The binder, a nanobody, covers a two-part surface on a thioesterase from a Chloroflexota bacterium: a strand bearing charged and aromatic side chains, and a neighbouring helical patch with exposed hydrophobic residues. All structures and binding outcomes here are computed predictions, not laboratory measurements.

Target sequence: MPDLTDKIQQGLKHEREWTVADCMLYSPGGDPSRATLSSPSMINELETTAMLGLDHLLPNDGFTVGFHVDIKHVAPAPPGARMKTTAELIEVSGTRFRFHVEAHDLDSGKLIGIGTHRRAAIFP

Starting nanobody: QVQLQESGGGLVQAGGSLRLSCATSTHLDSLQFVAWFRQAPGKEREFVAVLQIVPDSTDYANSVKNRFTISRDNAKNTVYLQMNSLKPEDTAVYYCAAGDRLFSVFNPRRISNWGQGTQVTVSS

Predicted starting complex, target first:
């Protein structure tokens, strides 16, 4: 097991701003007037936020893979919404990492998604 | 295969500014990301900034946050790195990189599309 850096500690936090793109939408009943951010796309952005905040700090060309998602999609986000996703490292156990993650509409502050995400380090 | 060409490097005094350009041979929308890395003498190539094309997201190394800004001009197929408040520690050869898989930004050995680099020298 390689030693982790002192930069990888509980409380490590990362955030991203992004725009809901057309390829991220789901249209219930095929109705484009109802298009909103899909749950899989929101989850992908939350995982990406955690990955981008952590992987560059790993020694020995390490990277992480996600293995657990427990995320609630609590409100819709419309096409073109500016989003803010956050990932905070809340537990480090060996080479496994647990994040608290949230997605918000950037302009209104409305909570769109919330939960936990777990990742494991791989060292080549 | 995408070709990348950096420009805009030079000699600047501490506290000064430079803007680097990375011209791509393809439309930016065909890429998943464009990133900047840098390599100081005797050191490994390190991540500086990434622009994820969809969903128009940016991310930065902690050492350059709030000083550097990555941006793009789709009409010119060009990505920029605006570098402000430069420090002698920022002295390096700066490389742009591009790919179709975001995960490769954290494993640069898997990135196959690099520019030739542009030298930035910050004098004290």

Numbering is sequential along each chain, with no antibody scheme applied. Initially, the binder's CDR2 loop lies along target residues H14 to T19, while CDR3 meets target M51, L52 and H56. Each mutant is made from and compared with the template, the best design so far.

## Mutant 1: S57Q

Binder S57, in CDR2, hydrogen-bonds to target R16 and the backbone of E17. Changing it to glutamine gives a large predicted loss. The mutant cannot be placed reliably on the target, possibly because a longer side chain has no room against the strand.

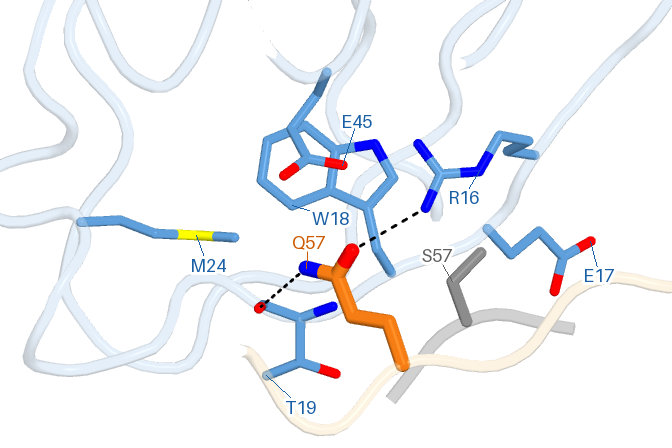
S57Q near target R16, E17 and W18, with the old side chain gray, the new one orange and target residues blue. Throughout, dashed lines are the polar contacts of just the one model drawn; the discussion ignores those that don't recur across predictions.

## Mutant 2: F103Y and F106I

In CDR3, F103 rests on target M51, and F106 on target L52 and H56. The double mutant ranks about level with the template and is not kept. Y103 has no stable contact, whereas I106 touches target M51, L52, D55 and H56, and binder K65 gains a salt bridge to target E15. Gains and losses may cancel.

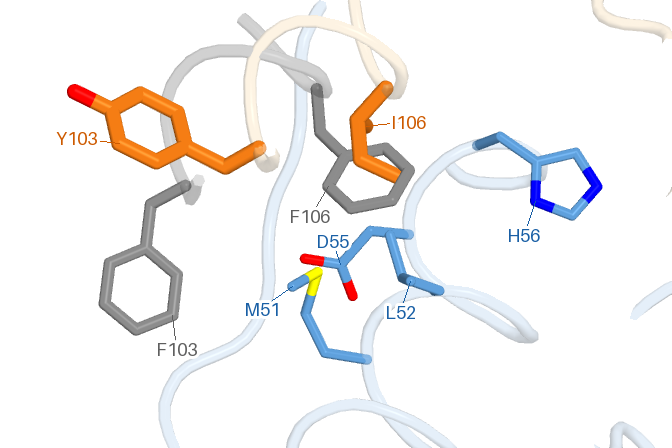
F103Y and F106I beside target M51, L52, D55 and H56.

## Mutant 3: P55I and D59L

In CDR2, P55 lies against target W18, M24 and E45 and shares a backbone hydrogen bond with T19, while binder D59 hydrogen-bonds to target H14. The mutant is a poorer predicted binder. Its placement is uncertain, and losing either the rigid proline ring or the aspartate's polar group could be responsible.

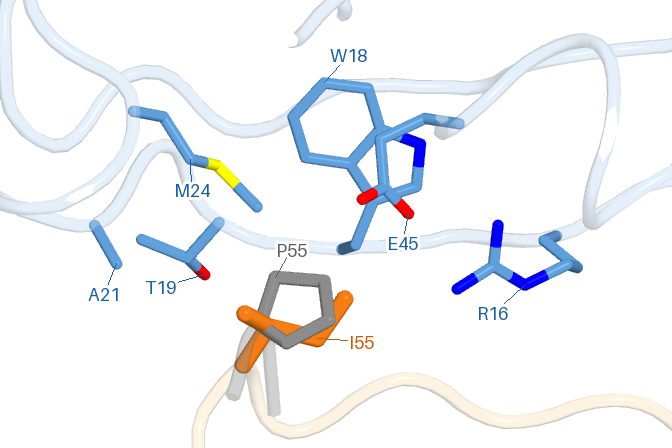
P55I among target W18, T19, M24 and E45.

## Mutant 4: S57A and N107K

Binder S57 has its hydrogen bonds to target R16 and E17, while N107, in CDR3, has no regular partner. Predicted binding is stronger, and this mutant becomes the template. A57 sits against target W18, K107 forms a salt bridge with target D61, and binder D59 gains one with target R16. Both the compact methyl group and the new charge pairs plausibly help, but the two changes cannot be credited separately.

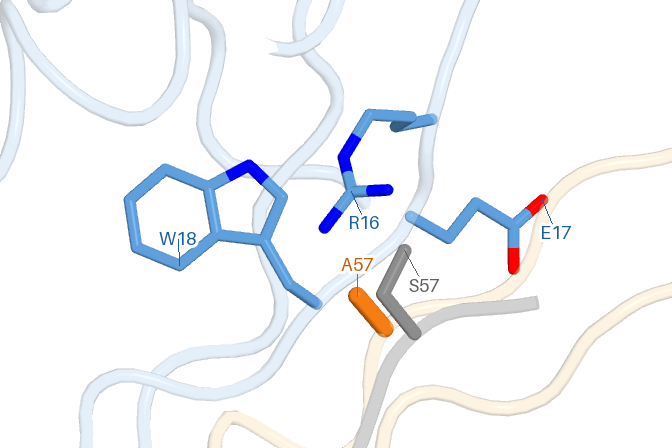
S57A next to target R16, E17 and W18.

## Mutant 5: P55D and K107R

Binder P55 contacts target W18, M24 and the T19 backbone, and binder K107 pairs with target D61. The mutant ranks far lower, and no dependable binding arrangement emerges. Arginine preserves the positive charge, so suspicion falls mainly on placing an aspartate beside hydrophobic residues and acidic target E45.

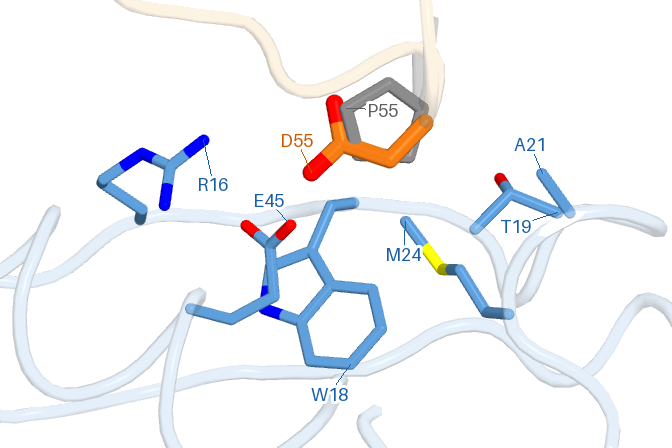
P55D with target W18, T19, M24 and E45.

## Mutant 6: A57I and F106W

Binder A57 touches target W18, and binder F106 touches target L52, D55 and H56. Enlarging both makes predicted binding much weaker. The complex is too uncertain for contacts to be assigned, though crowding at either site is a reasonable explanation.

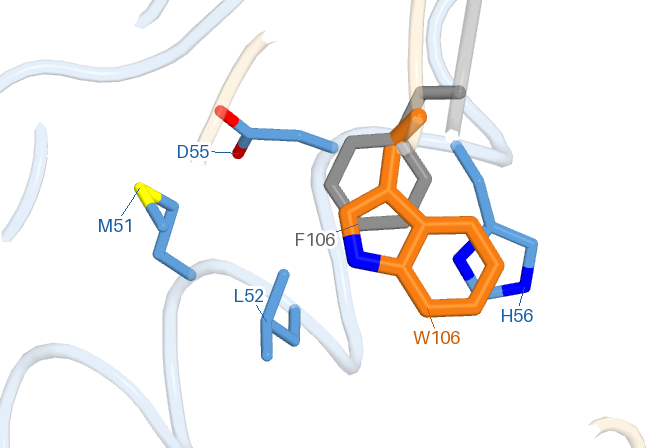
F106W near target M51, L52, D55 and H56.

## Mutant 7: F103I and F106H

In this template, binder F103 has no persistent contact, while F106 lies on target L52, D55 and H56. The result is a predicted gain, and both changes enter the template. I103 meets target M51, and H106 keeps contact with target L52 and H56 while hydrogen-bonding to the L52 backbone. The benefit may come from the aliphatic contact, from a ring that can also hydrogen-bond, or from both.

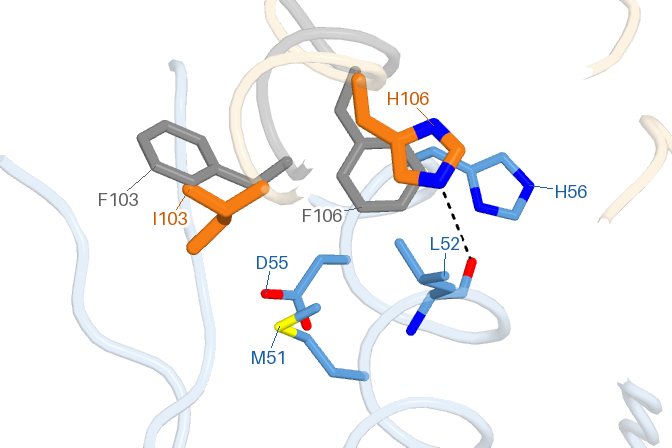
F103I and F106H with target M51, L52, D55 and H56.

## Mutant 8: R101S

Binder R101, in CDR3, makes no lasting contact with the target. With serine there, predicted binding is essentially unchanged, and the template keeps arginine. S101 also finds no partner, suggesting that this side chain contributes little to the interface.

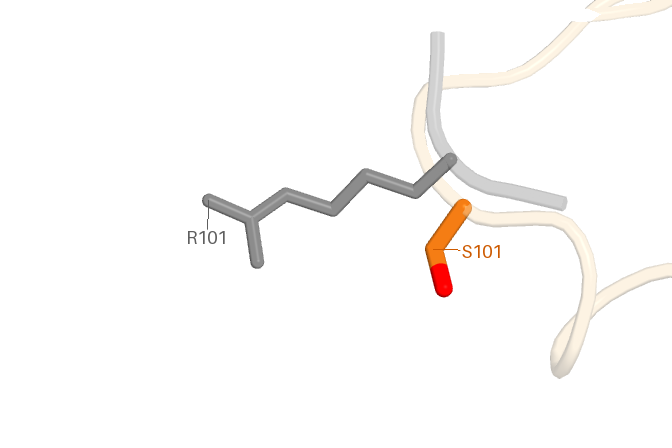
R101S, with no target residue near enough to be drawn.

## Mutant 9: A57Q and D59E

Binder A57 rests on target W18, while binder D59 hydrogen-bonds to target H14 and forms a salt bridge with R16. This mutant is far inferior by the score and lacks a reliable placement. Glutamine at 57 is already unfavorable alone in mutant 1, so the effect of the longer acid at 59 remains unclear.

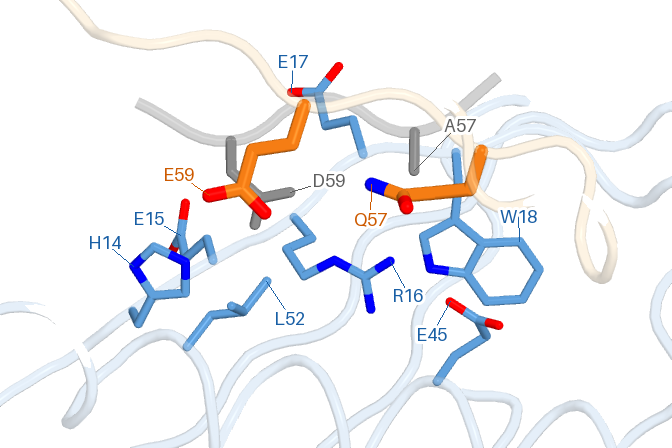
A57Q and D59E along target H14, R16, E17 and W18.

## Mutant 10: Q52D

Binder Q52, in CDR2, hydrogen-bonds to target R16. The aspartate mutant ranks lower. D52 forms a salt bridge with that arginine, but binder D59 loses its own, and a new one between binder K107 and target D55 does not compensate. The two binder aspartates appear to compete for a single partner.

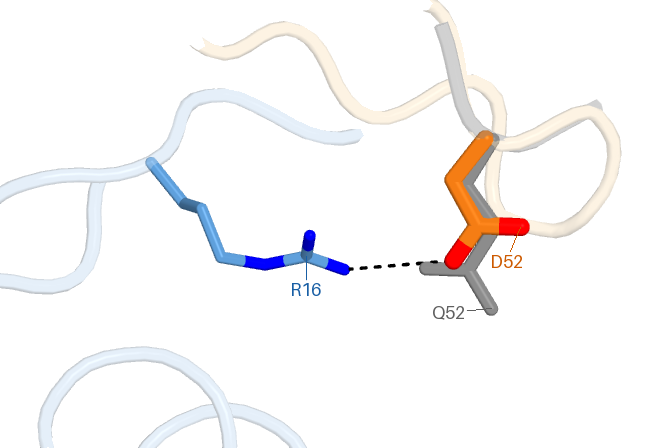
Q52D beside target R16.

## Mutant 11: P55M and L102M

Binder P55 contacts target W18, M24 and T19, and L102, in CDR3, leans on target L52. Two methionines bring a predicted loss. M55 retains target W18 and the T19 backbone bond but trades M24 for E45, while M102 only grazes target L52. The salt bridges from binder D56 to target R82 and binder D59 to target R16 also disappear. Flexible side chains may seat the loops less precisely.

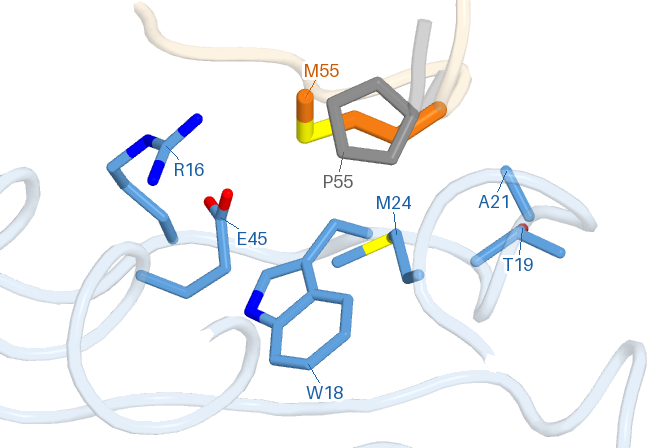
P55M among target W18, T19, M24 and E45.

## Mutant 12: D59I

Binder D59 engages target H14 through a hydrogen bond and R16 through packing and a salt bridge. Isoleucine yields a much poorer predicted binder, with no trustworthy position on the target. This single change suggests that a branched hydrophobic group cannot replace the carboxylate beside target R16.

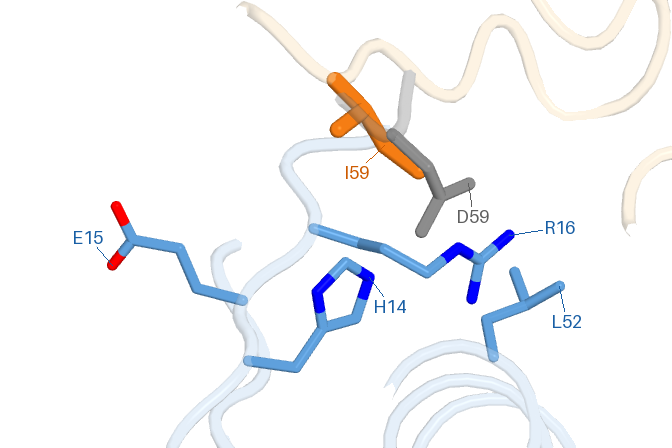
D59I near target H14, E15 and R16.

## Mutant 13: D56E

Binder D56, in CDR2, holds target R82 through a salt bridge and a backbone hydrogen bond. Predicted binding is far weaker with glutamate. E56 merely brushes target E17, W18 and T19, and the backbone bonds from binder P55 to target T19 and binder T58 to target E17 are lost. One extra methylene seems enough to disturb the pairing of loop and strand, even with charge preserved.

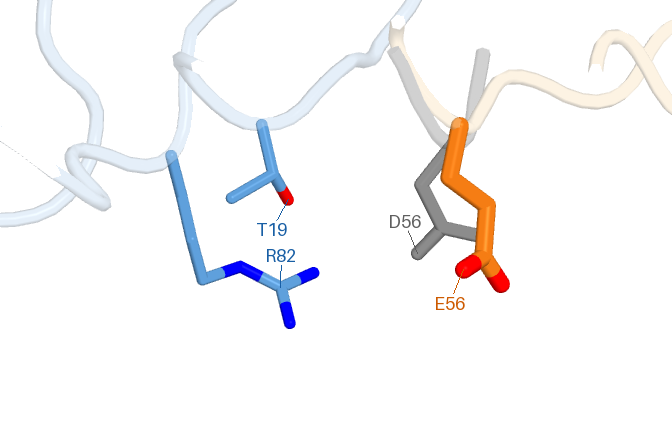
D56E with target T19 and R82.

## Mutant 14: D56N and K107H

Binder D56 pairs with target R82, while binder K107 touches target D61 and hydrogen-bonds to the G62 backbone. The mutant is inferior by the score. N56 loses target R82 and only skims E17 to T19, and H107 keeps target D61 but not the G62 bond. Either missing interaction could account for the decline.

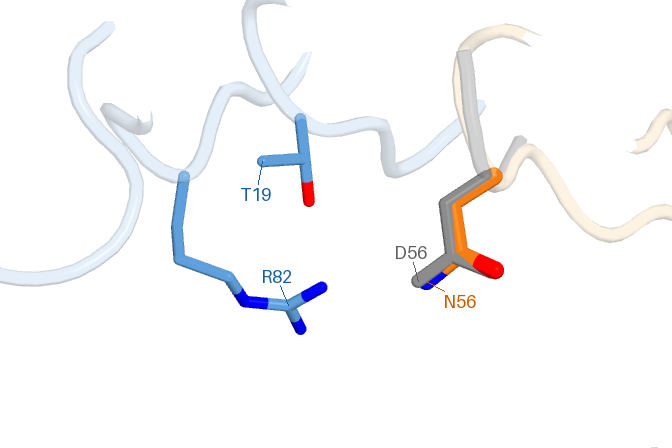
D56N with target T19 and R82.

## Mutant 15: T58Y and D59V

In CDR2, T58 shares a backbone hydrogen bond with target E17, and D59 engages target H14 and R16. A large predicted loss follows. Y58 lies against target R82 without the backbone bond, and V59 touches target R16 but cannot pair with its charge. Packing alone apparently does not replace these polar interactions.

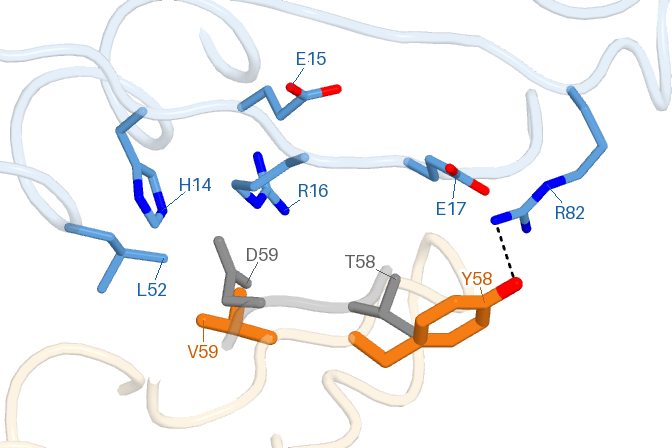
T58Y and D59V near target H14, R16, E17 and R82.

## Mutant 16: A57K and D59S

Binder A57 sits on target W18, and binder D59 links target H14 and R16. The mutant ranks far below the template, and its binding geometry is unresolved. Lysine may add unwelcome bulk and positive charge near target R16, just as serine removes that arginine's acidic partner.

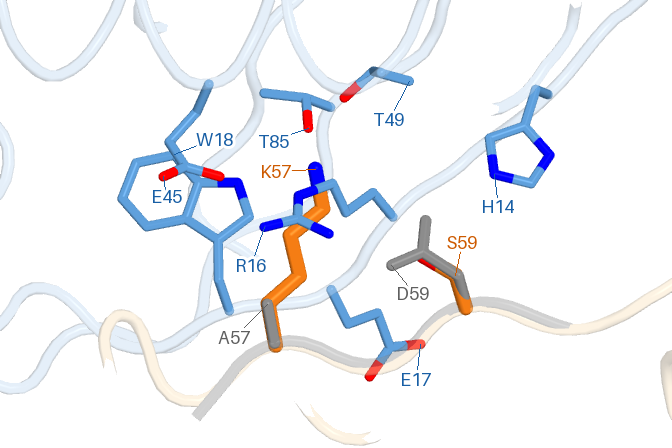
A57K and D59S laid onto the template's pose, near target H14, R16, E17 and W18.

## Mutant 17: S104G

Binder S104, in CDR3, has no consistent target contact. The glycine mutant is a better predicted binder and becomes the template. The G104 backbone hydrogen-bonds to target D55, while binder D59 now touches target H14 without hydrogen-bonding to it. Glycine's conformational freedom may let the loop backbone approach the helix.

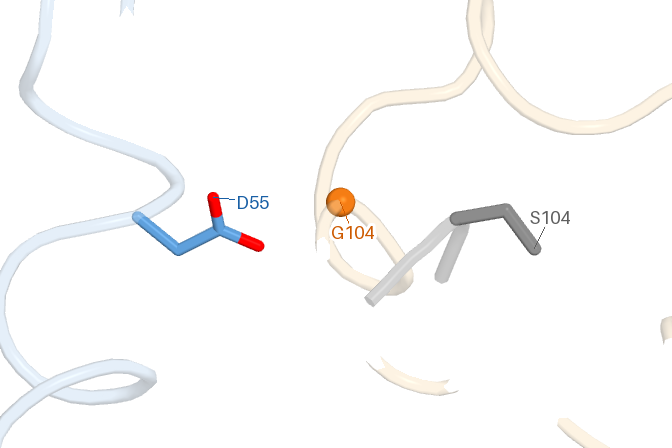
S104G beside target D55.

## The final design

Mutant 17 is the best design overall, carrying S57A, F103I, S104G, F106H and N107K. It ranks far higher than the starting nanobody, and its interface is predicted with confidence.

Final sequence: QVQLQESGGGLVQAGGSLRLSCATSTHLDSLQFVAWFRQAPGKEREFVAVLQIVPDATDYANSVKNRFTISRDNAKNTVYLQMNSLKPEDTAVYYCAAGDRLIGVHKPRRISNWGQGTQVTVSS

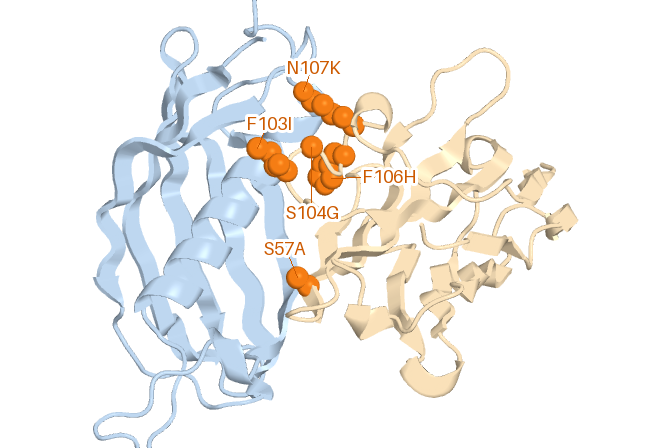
The final complex, with the target pale blue, the binder pale orange and side chains that differ from the start as orange spheres.

Along the target strand, the predictions favor a closely fitted CDR2, with binder P55 and T58 bonded backbone to backbone with target T19 and E17. They favor proline at 55 against target W18 and M24, although its replacements all come paired with other changes, and a small residue such as alanine at 57. Aspartates at binder 56 and 59 pair with target R82 and R16, neutral Q52 also bonds to that R16, and framework K65 pairs with target E15.

On the helical side, the predictions favor aliphatic binder residues at 102, against target L52, and at 103, against target M51 and F63. Glycine suits 104, beside target D55, while binder H106 and K107 hydrogen-bond to the target backbone at L52 and G62. Of the retained changes, only S104G is shown to help on its own.

The predictions argue against long side chains at binder 57, hydrophobic replacements at 59, a competing acid at 52, and even the conservative step from aspartate to glutamate at 56.